# Interface edits in a minibinder against a Bacteroidota protein

The starting design was an 81-residue helical minibinder modelled against a mannosyl-glycoprotein endo-beta-N-acetylglucosamidase-like domain-containing protein from Bacteroidota. All structures were computer models, and the effects on binding were predicted from them rather than measured.

Target sequence: MKKIVFALLLLVFNQSVQSQQSNKPKLQAMYDAIKAAGILHPDFVMAQCIQETGWLSCKKCCLRYHNLFGFYIKGNKCKKFESDEECIAYYKTWQDKRYTKWRKKHPKADYYHFLKSVGYATGDKYTAELKPKVAWVRKNLKL

Starting binder: MSWYEALQKLTDEQKKELEKLADEIAYGNEEAEDKMVELYKKWTGYELEDDNVMVIVNGYIRYDDPDEYIKKVYEEKRKEQ

In silico complex, binder last:
């Protein structure tokens, strides 16, 4: 009885920890690609990716179109990319256009306030969910 | 007058033009963004900032009721100032 209960607790705990650990090489590779593209605030941007793709594991979300950051087109449809690399380059171009001028006008605001300002992070629930993911990126992924 | 109050004064025809431009902006047409800022200033006298453009665009491309979304974001931004 104790061995069976202990094995079941270890199995449930291992499945949760194993899911995070088994995905960590993919998450690290994505974080590295975001940094290599020269994207500013890569810890926040990686957290956006995690939020939008369910830790790179969502099967029925925009991830199936290499859409890592939740870009939409008319009719609330996922913007489609041909590769992860195309989506990352698109984000860099978007960030350069939208964030560069904004931060000069808002020198005391952080990237989180920027995301809210452009309507990307509406509602208190998105905010509350993103912050723990930023902390997770900082703790668990290599700079 | 705020950018949101200016938006409320547009006619239905002007809002349809904004929706057409929003679709083009979502596809990455930078000329459509310049056109939206130009027309908005012509119609209302208000010069849209880049973040306000994105809120208008997201409203029109993602929501059946763009005004409800746009109002919500406008009010949330004011609370933080």
């Amino acid at each position: 009885m104790k061995k069976i209960v202990f094995a079941l607790l270890l199995l449930v705990f291992n499945q949760s920890v194993q899911s995070q650990q088994s995905n960590k090489p993919k998450l690290q590779a994505m974080y590295d690609a975001i940094k290599a593209a020269g994207i500013l605030h890569p810890d926040f941007v990686m957290a956006q990716c995690i939020q939008e793709t369910g830790w790179l594991s969502c099967k029925k979300c925009c991830l199936r179109y290499h859409n890592l950051f939740g870009f939409y087109i008319k009719g609330n449809k996922c913007k489609k990319f041909e590769s992860d690399e195309e989506c990352i380059a698109y984000y860099k171009t978007w960030q350069d256009k939208r964030y560069t001028k904004w931060r000069k006008k808002h020198p005391k605001a952080d990237y989180y306030h920027f995301l809210k300002s452009v309507g990307y992070a509406t509602g208190d629930k998105y905010t509350a969910e993103l912050k723990p993911k930023v902390a997770w990126v900082r703790k668990n992924l290599k700079l | 007058m705020s950018w949101y109050e200016a938006l409320q004064k547009l006619t239905d025809e002007q809002k349809k033009e904004l929706e057409k431009l929003a679709d083009e902006i979502a596809y990455g047409n930078e000329e459509a963004e310049d056109k939206m800022v130009e027309l908005y200033k012509k119609w209302t006298g208000y010069e849209l900032e880049d973040d306000n453009v994105m809120v208008i665009v997201n409203g029109y491309i993602r929501y059946d009721d763009p005004d409800e979304y746009i109002k919500k974001v406008y009010e949330e931004k004011r609370k933080e100032q």

Binder helix 4 ran across the site, from the target's basic Arg98 and Lys101, over Val118, to its Tyr72–Asn76 loop. Helix 2 also touched that loop, helix 3 formed salt bridges with target Lys97 and Arg98, and helix 5 lay along target Lys116–Thr122. Each candidate was made from, and compared with, the best design so far, called the parent.

## Helices 4 and 5 around target Val118

The binder carrying Val55→Tyr and Tyr69→His was predicted to fall far short of the parent. Val55 had packed against target Val118, while Tyr69 had touched Thr122 and hydrogen-bonded to the Gly119 backbone. The candidate could not be placed reliably on the target, leaving the responsible edit unidentified.

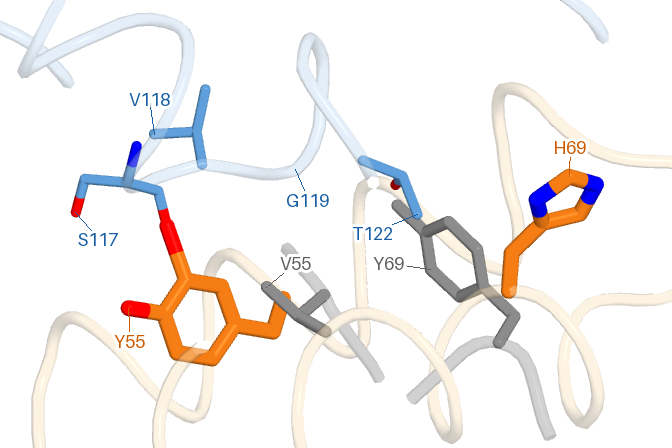
Val55→Tyr and Tyr69→His near target Val118, Gly119 and Thr122, with old side chains in gray, new ones in orange and target residues in blue. These views use one predicted model apiece and draw its polar contacts as dashes; the description keeps to bonds found in a majority of the models.

Relative to the parent, the candidate with Ile61→Val and Tyr69→Phe was predicted to bind better. Val61 gave up contact with target Tyr72 but kept the packing on Ile73 and Lys74 and the main-chain hydrogen bonds to Gly75 and Asn76. Phe69, lacking the hydroxyl, rested against target Gly119 and Thr122, which suggested that a nonpolar ring sufficed there. Both edits were carried forward.

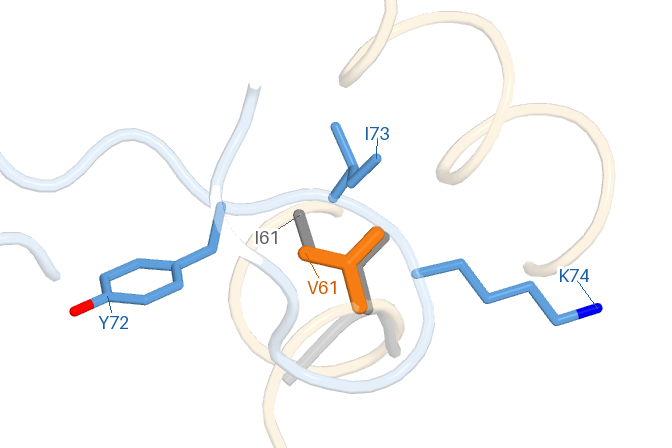
Ile61→Val beside target Tyr72, Ile73 and Lys74.

Introducing Asn58→Gln and Glu76→His was expected to weaken binding. The longer Gln58 still hydrogen-bonded to the target's Val118 backbone, while position 76 switched its hydrogen bond from the backbone of Gly123 to that of Thr122. These similar contacts offered no clear explanation, and the parent was retained.

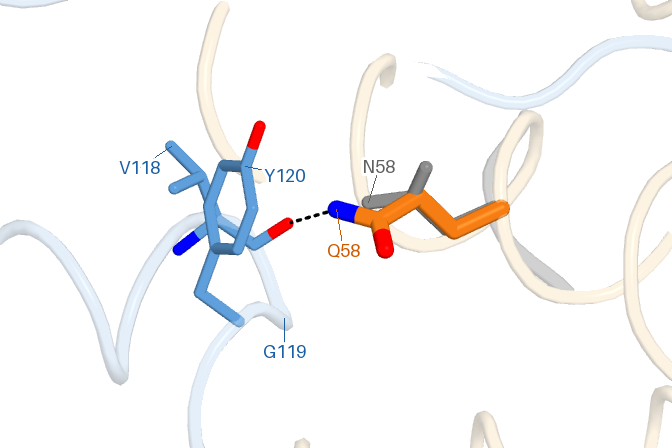
Asn58→Gln beside target Val118, Gly119 and Tyr120.

In the candidate with Val53→Phe and Phe69→Tyr, predicted recognition of the target was much poorer. Phe53 lay against target Arg98, which valine had only grazed, and binder Asp50 gained a salt bridge to that arginine. Tyr69 regained its hydrogen bond to Gly119 but left Thr122, and binder Val61 lost Lys74. The added bulk may have shifted the binder, though neither edit was tested alone.

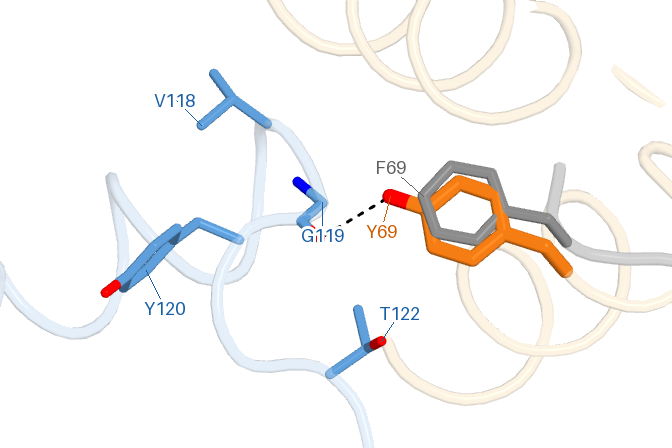
Phe69→Tyr beside target Val118, Gly119, Tyr120 and Thr122.

## The helix 5 edge and the target's Tyr72–Asn76 loop

The binder carrying Glu68→Lys and Glu80→Leu was predicted to outperform the parent. Position 68 made no lasting target contact in either form. Glu80 had touched target His113 and formed a salt bridge with Lys116, whereas Leu80 packed against both. A histidine ring and a lysine's hydrocarbon stem can accommodate a nonpolar partner, although the charge reversal at 68 may also have contributed. This candidate became the parent.

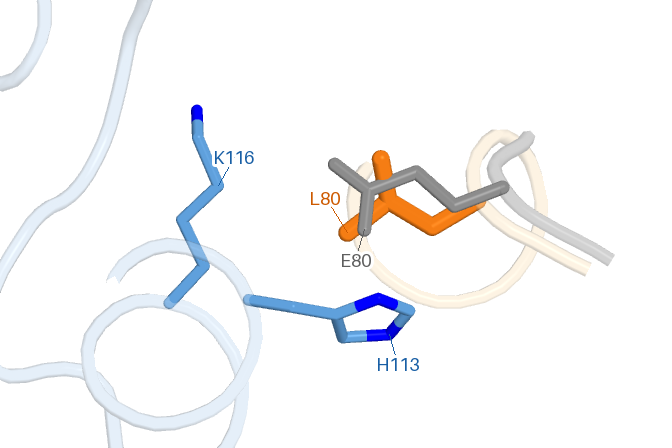
Glu80→Leu beside target His113 and Lys116.

Compared with this parent, the candidate with Arg62→Met and Lys77→Arg was predicted to bind far worse. Arg62 had lain against target Tyr72 and hydrogen-bonded to Asn76, and Lys77 had touched Ser117 and bonded to its backbone. Methionine lacks arginine's polar head, but with no dependable model of the complex, the cause remained open.

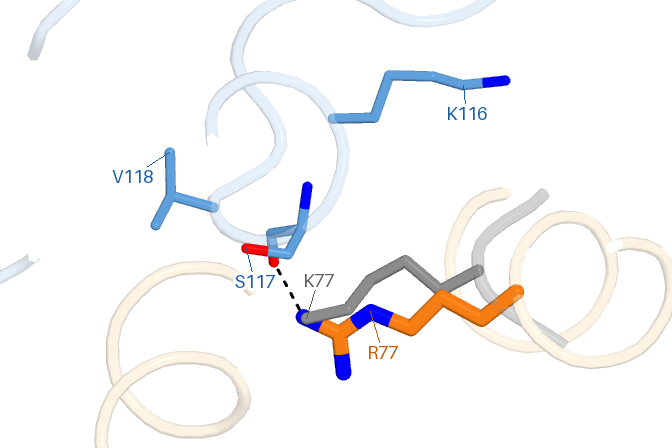
Lys77→Arg near target Lys116, Ser117 and Val118.

Introducing Val61→Leu was expected to weaken binding. Leucine made the same contacts with the target's Ile73–Asn76 segment. Elsewhere, binder Asp23 lost a salt bridge to Lys74, and Asp50 exchanged a backbone hydrogen bond with Arg98 for a salt bridge to Lys101. The larger side chain may have nudged the binder out of its seating.

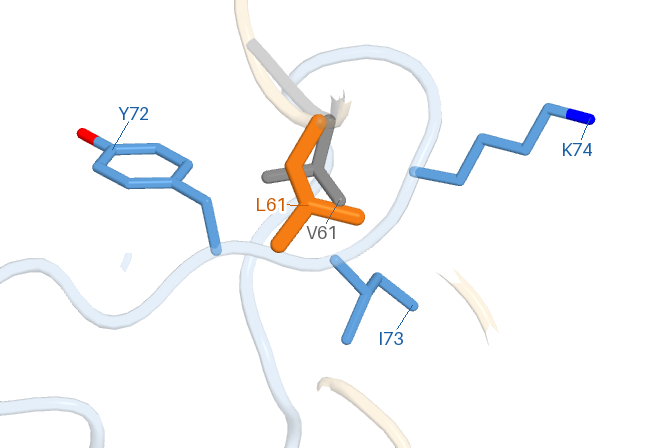
Val61→Leu beside target Tyr72, Ile73 and Lys74.

With Asp23→Ala and Glu49→Asp, predicted recognition was essentially intact. Ala23 still touched target Lys74 without the salt bridge, and the shorter Asp49 remained paired with target Lys105. The bridge from position 23 thus appeared dispensable, but neither edit was adopted.

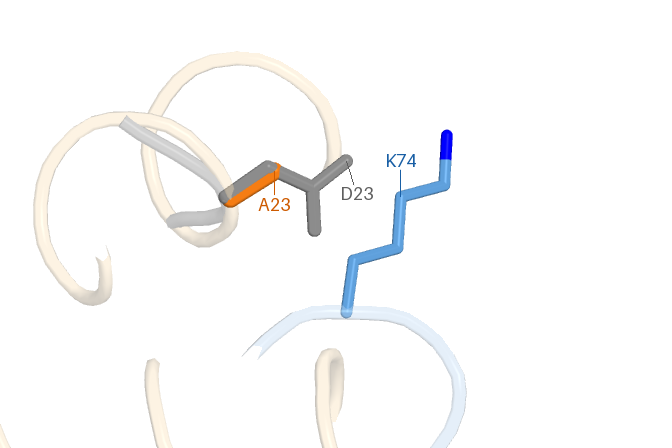
Asp23→Ala beside target Lys74.

The binder carrying Arg62→Trp alone was predicted to perform far below the parent. No convincing bound arrangement emerged. A broad, rigid indole was plausibly a poor substitute for the flexible arginine that had followed target Tyr72 and reached Asn76.

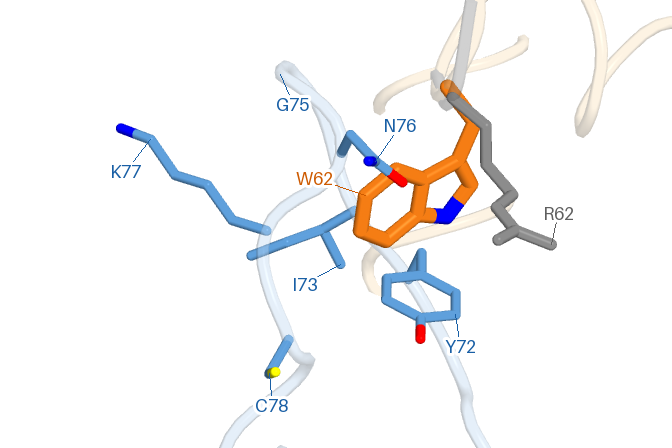
Arg62→Trp, with the candidate laid onto the parent's pose, near target Tyr72, Ile73, Gly75 and Asn76.

## The target's basic helix and the interface rim

Relative to the parent, the candidate with Glu49→Arg and Phe69→Tyr was computed to bind far worse. The model could not settle on a placement. Arg49 put a positive charge where glutamate had paired with target Lys105, making repulsion plausible. However, both candidates that restored Tyr69 against Gly119 and Thr122 fared badly, so the hydroxyl may have shared the blame.

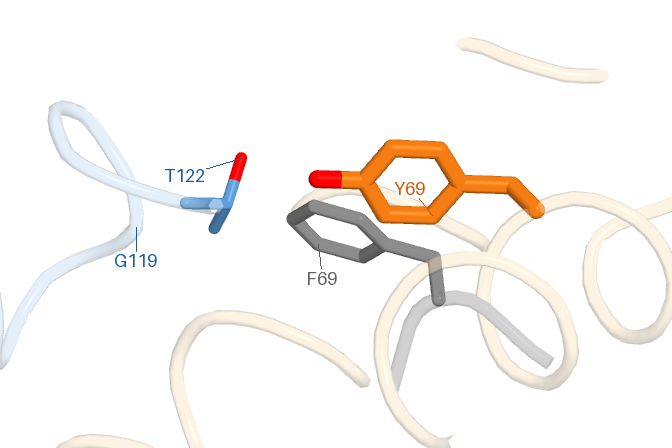
Phe69→Tyr near target Gly119 and Thr122.

Introducing Asp50→Trp was expected to weaken binding sharply. Asp50 had packed on target Arg98 and shared a backbone hydrogen bond with it, whereas tryptophan merely brushed Lys101. A small acid apparently suited this positively charged surface better than a bulky aromatic.

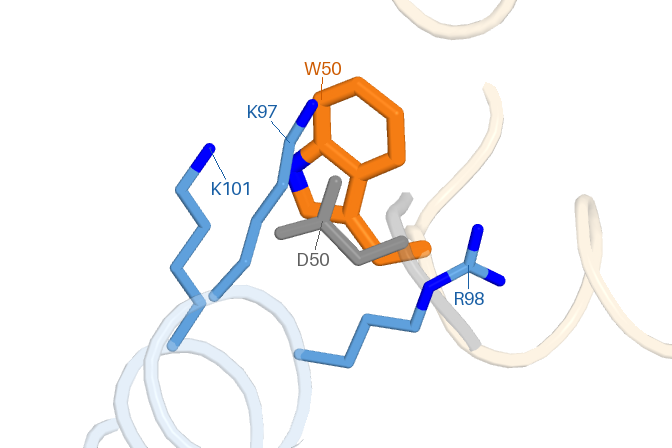
Asp50→Trp near target Lys97, Arg98 and Lys101.

In the candidate with Lys72→Glu and Lys77→Arg, modelled recognition was much poorer. Position 72 acquired a contact with target Thr122, and Arg77 preserved the interactions with Ser117. However, binder Asp51 lost Ser117, and binder Glu76 left the Gly123 backbone, pairing with Lys116 but approaching the like-charged Asp124. That rearrangement may have been costly, though it could not be assigned to either edit.

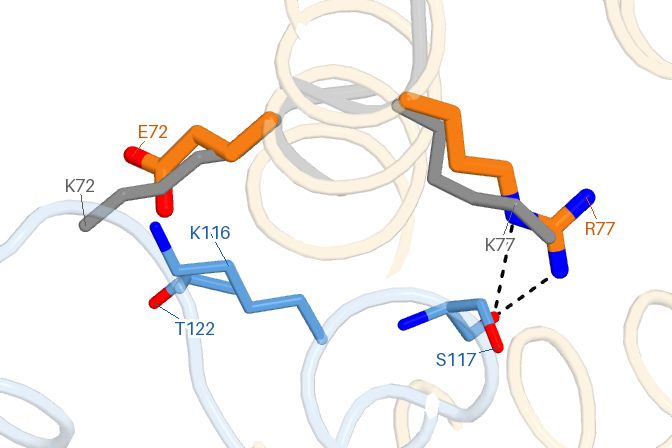
Lys77→Arg and Lys72→Glu near target Lys116, Ser117 and Thr122.

The binder carrying Ala26→Val and Tyr27→Ile was predicted to roughly match the parent. Val26 touched target Ile73 as alanine had. Ile27 only skimmed Ile73 and Lys79, where tyrosine had provided packing and a backbone hydrogen bond, respectively, and binder Val61 lost Lys74. The aromatic ring therefore seemed inessential, but the parent was kept.

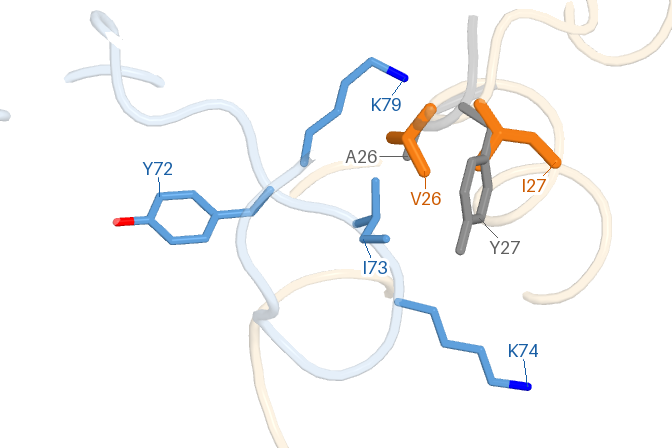
Ala26→Val and Tyr27→Ile near target Tyr72, Ile73, Lys74 and Lys79.

Against the parent, the candidate with Asp50→Arg and Arg62→Met was predicted to bind far worse. Arg50 kept the contacts with target Arg98 but brought its positive charge close to Lys97. Met62 stayed on target Tyr72 without the hydrogen bond to Asn76. Either the repulsion or the missing polar group could have been responsible.

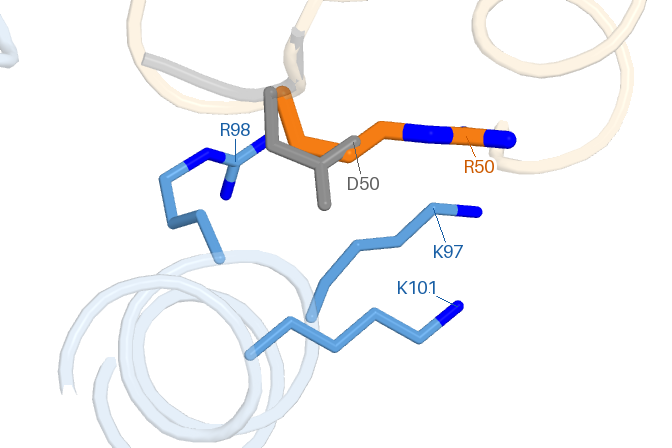
Asp50→Arg near target Lys97, Arg98 and Lys101.

## Helices 2 and 4 and the neighbors of target Ser117

Introducing Tyr27→Arg was expected to improve binding. Arginine preserved the packing on target Ile73 and the backbone hydrogen bond with Lys79. Nearby, binder Glu19 gained packing and a salt bridge with target Lys74, while Asp23 traded its own bridge for a hydrogen bond to that lysine's backbone. The benefit may therefore have come indirectly, through a better seating of helix 2. The edit was carried forward.

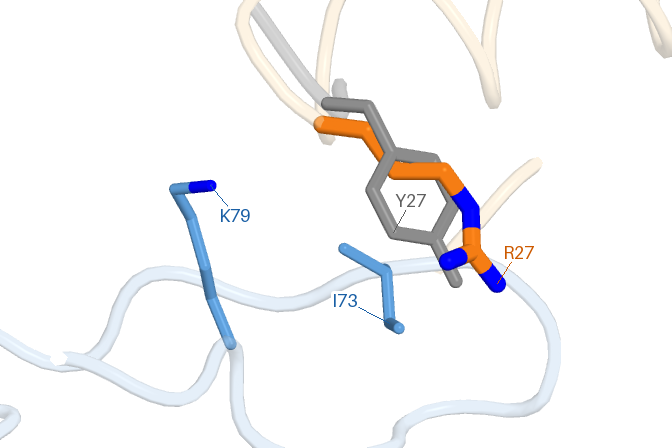
Tyr27→Arg beside target Ile73 and Lys79.

In the Val61→Ile candidate, predicted recognition was poorer. Isoleucine restored the contact with target Tyr72 and kept the others along the loop, so extra contact did not bring an advantage. Together with the leucine result, this suggested that the smaller valine fitted best where the two backbones met.

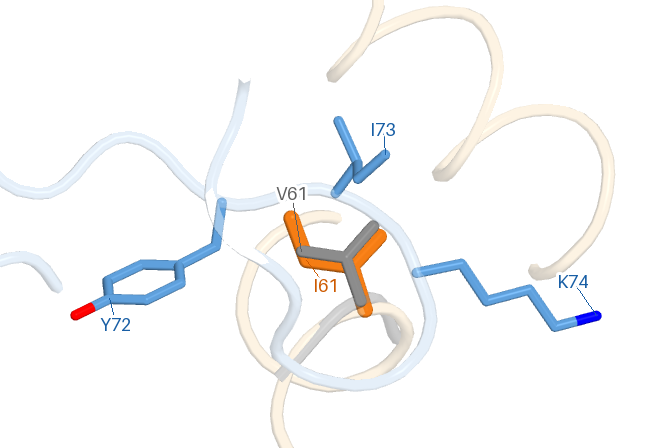
Val61→Ile beside target Tyr72, Ile73 and Lys74.

The binder carrying Met54→Asp and Val55→Ser was predicted to underperform the parent. Asp54 retained its packing on target Arg98 and Val118 and hydrogen-bonded to Trp94, and both it and Asp50 formed salt bridges with Arg98. Ser55 replaced packing on Val118 with hydrogen bonds to the Ser117 and Val118 backbone, while binder Lys77 lost its bond to Ser117. The new polar contacts probably did not repay the loss of hydrophobic cover over Val118.

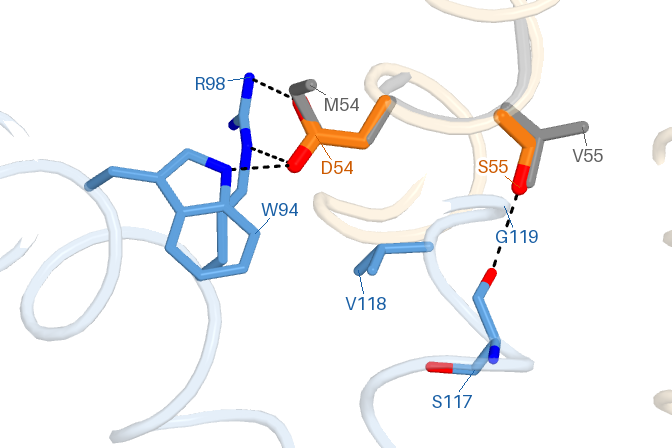
Met54→Asp and Val55→Ser near target Trp94, Arg98, Ser117 and Val118.

Relative to the parent, the Leu80→Phe candidate was predicted to bind about equally well. Both side chains rested on target His113, and the larger ring found no additional partner. Leucine was retained.

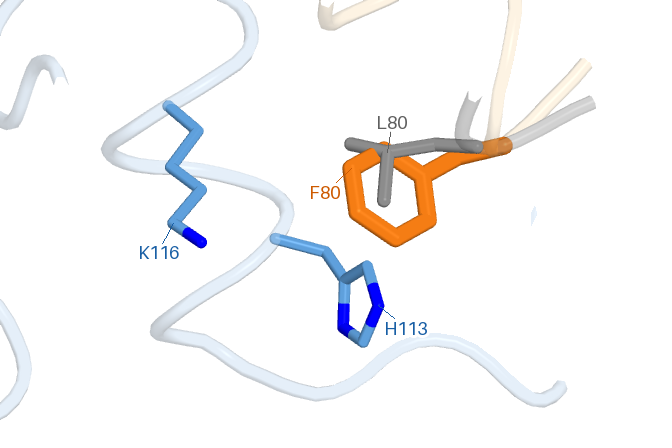
Leu80→Phe beside target His113 and Lys116.

Introducing Asp51→His was expected to weaken binding. Histidine still packed on target Trp102 and Ser117, and binder Val61 picked up Tyr72, but binder Lys77 lost both its packing and its hydrogen bond at Ser117. The bulkier, largely neutral ring may have dislodged that lysine, and the edit was not kept.

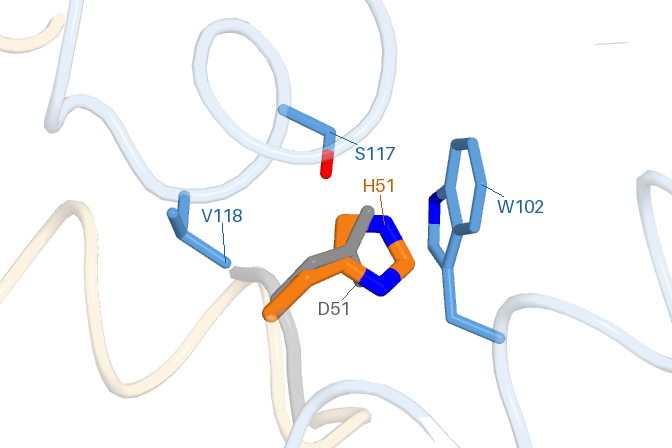
Asp51→His beside target Trp102, Ser117 and Val118.

## The resulting interface

The best design combined Tyr27→Arg, Ile61→Val, Glu68→Lys, Tyr69→Phe and Glu80→Leu. It had a confidently modelled interface and was predicted to bind far better than the starting design.

Final binder: MSWYEALQKLTDEQKKELEKLADEIARGNEEAEDKMVELYKKWTGYELEDDNVMVIVNGYVRYDDPDKFIKKVYEEKRKLQ

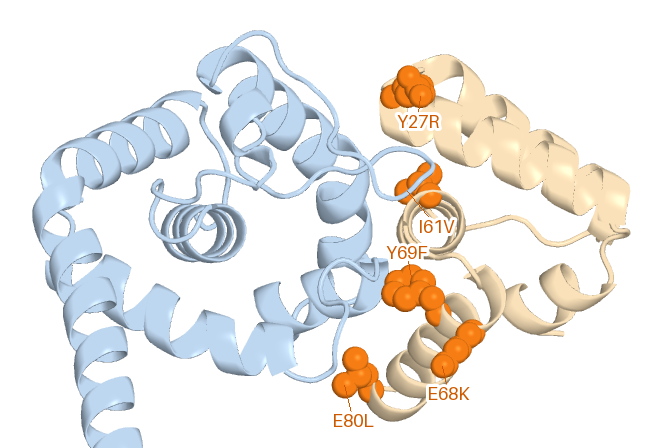
The final complex, with the target in pale blue, the binder in pale orange and side chains that differ from the start as orange spheres.

The predictions favored a nonpolar center, with binder Met54 and Val55 covering target Val118 and Phe69 against Gly119 and Thr122. Binder Asn58 and Lys77 bonded to the neighboring target backbone, and leucine or phenylalanine at position 80 suited His113. These preferences rested largely on paired edits.

Single edits gave firmer evidence at the target's Tyr72–Asn76 loop. There the models preferred the compact Val61 to leucine or isoleucine, Arg62 to tryptophan, and Arg27 to tyrosine. Along the target's basic helix they favored keeping the binder's acids: Glu49 facing Lys105, Asp50 near Arg98 and Asp51 beside Trp102.

The predictions argued against bulk at binder positions 50, 51, 61 and 62 and, less directly, against positive charge at 49 or 50 and polar replacements over target Val118. Added hydrogen bonds or salt bridges were no guarantee of better predicted binding, especially when existing contacts were lost to make them.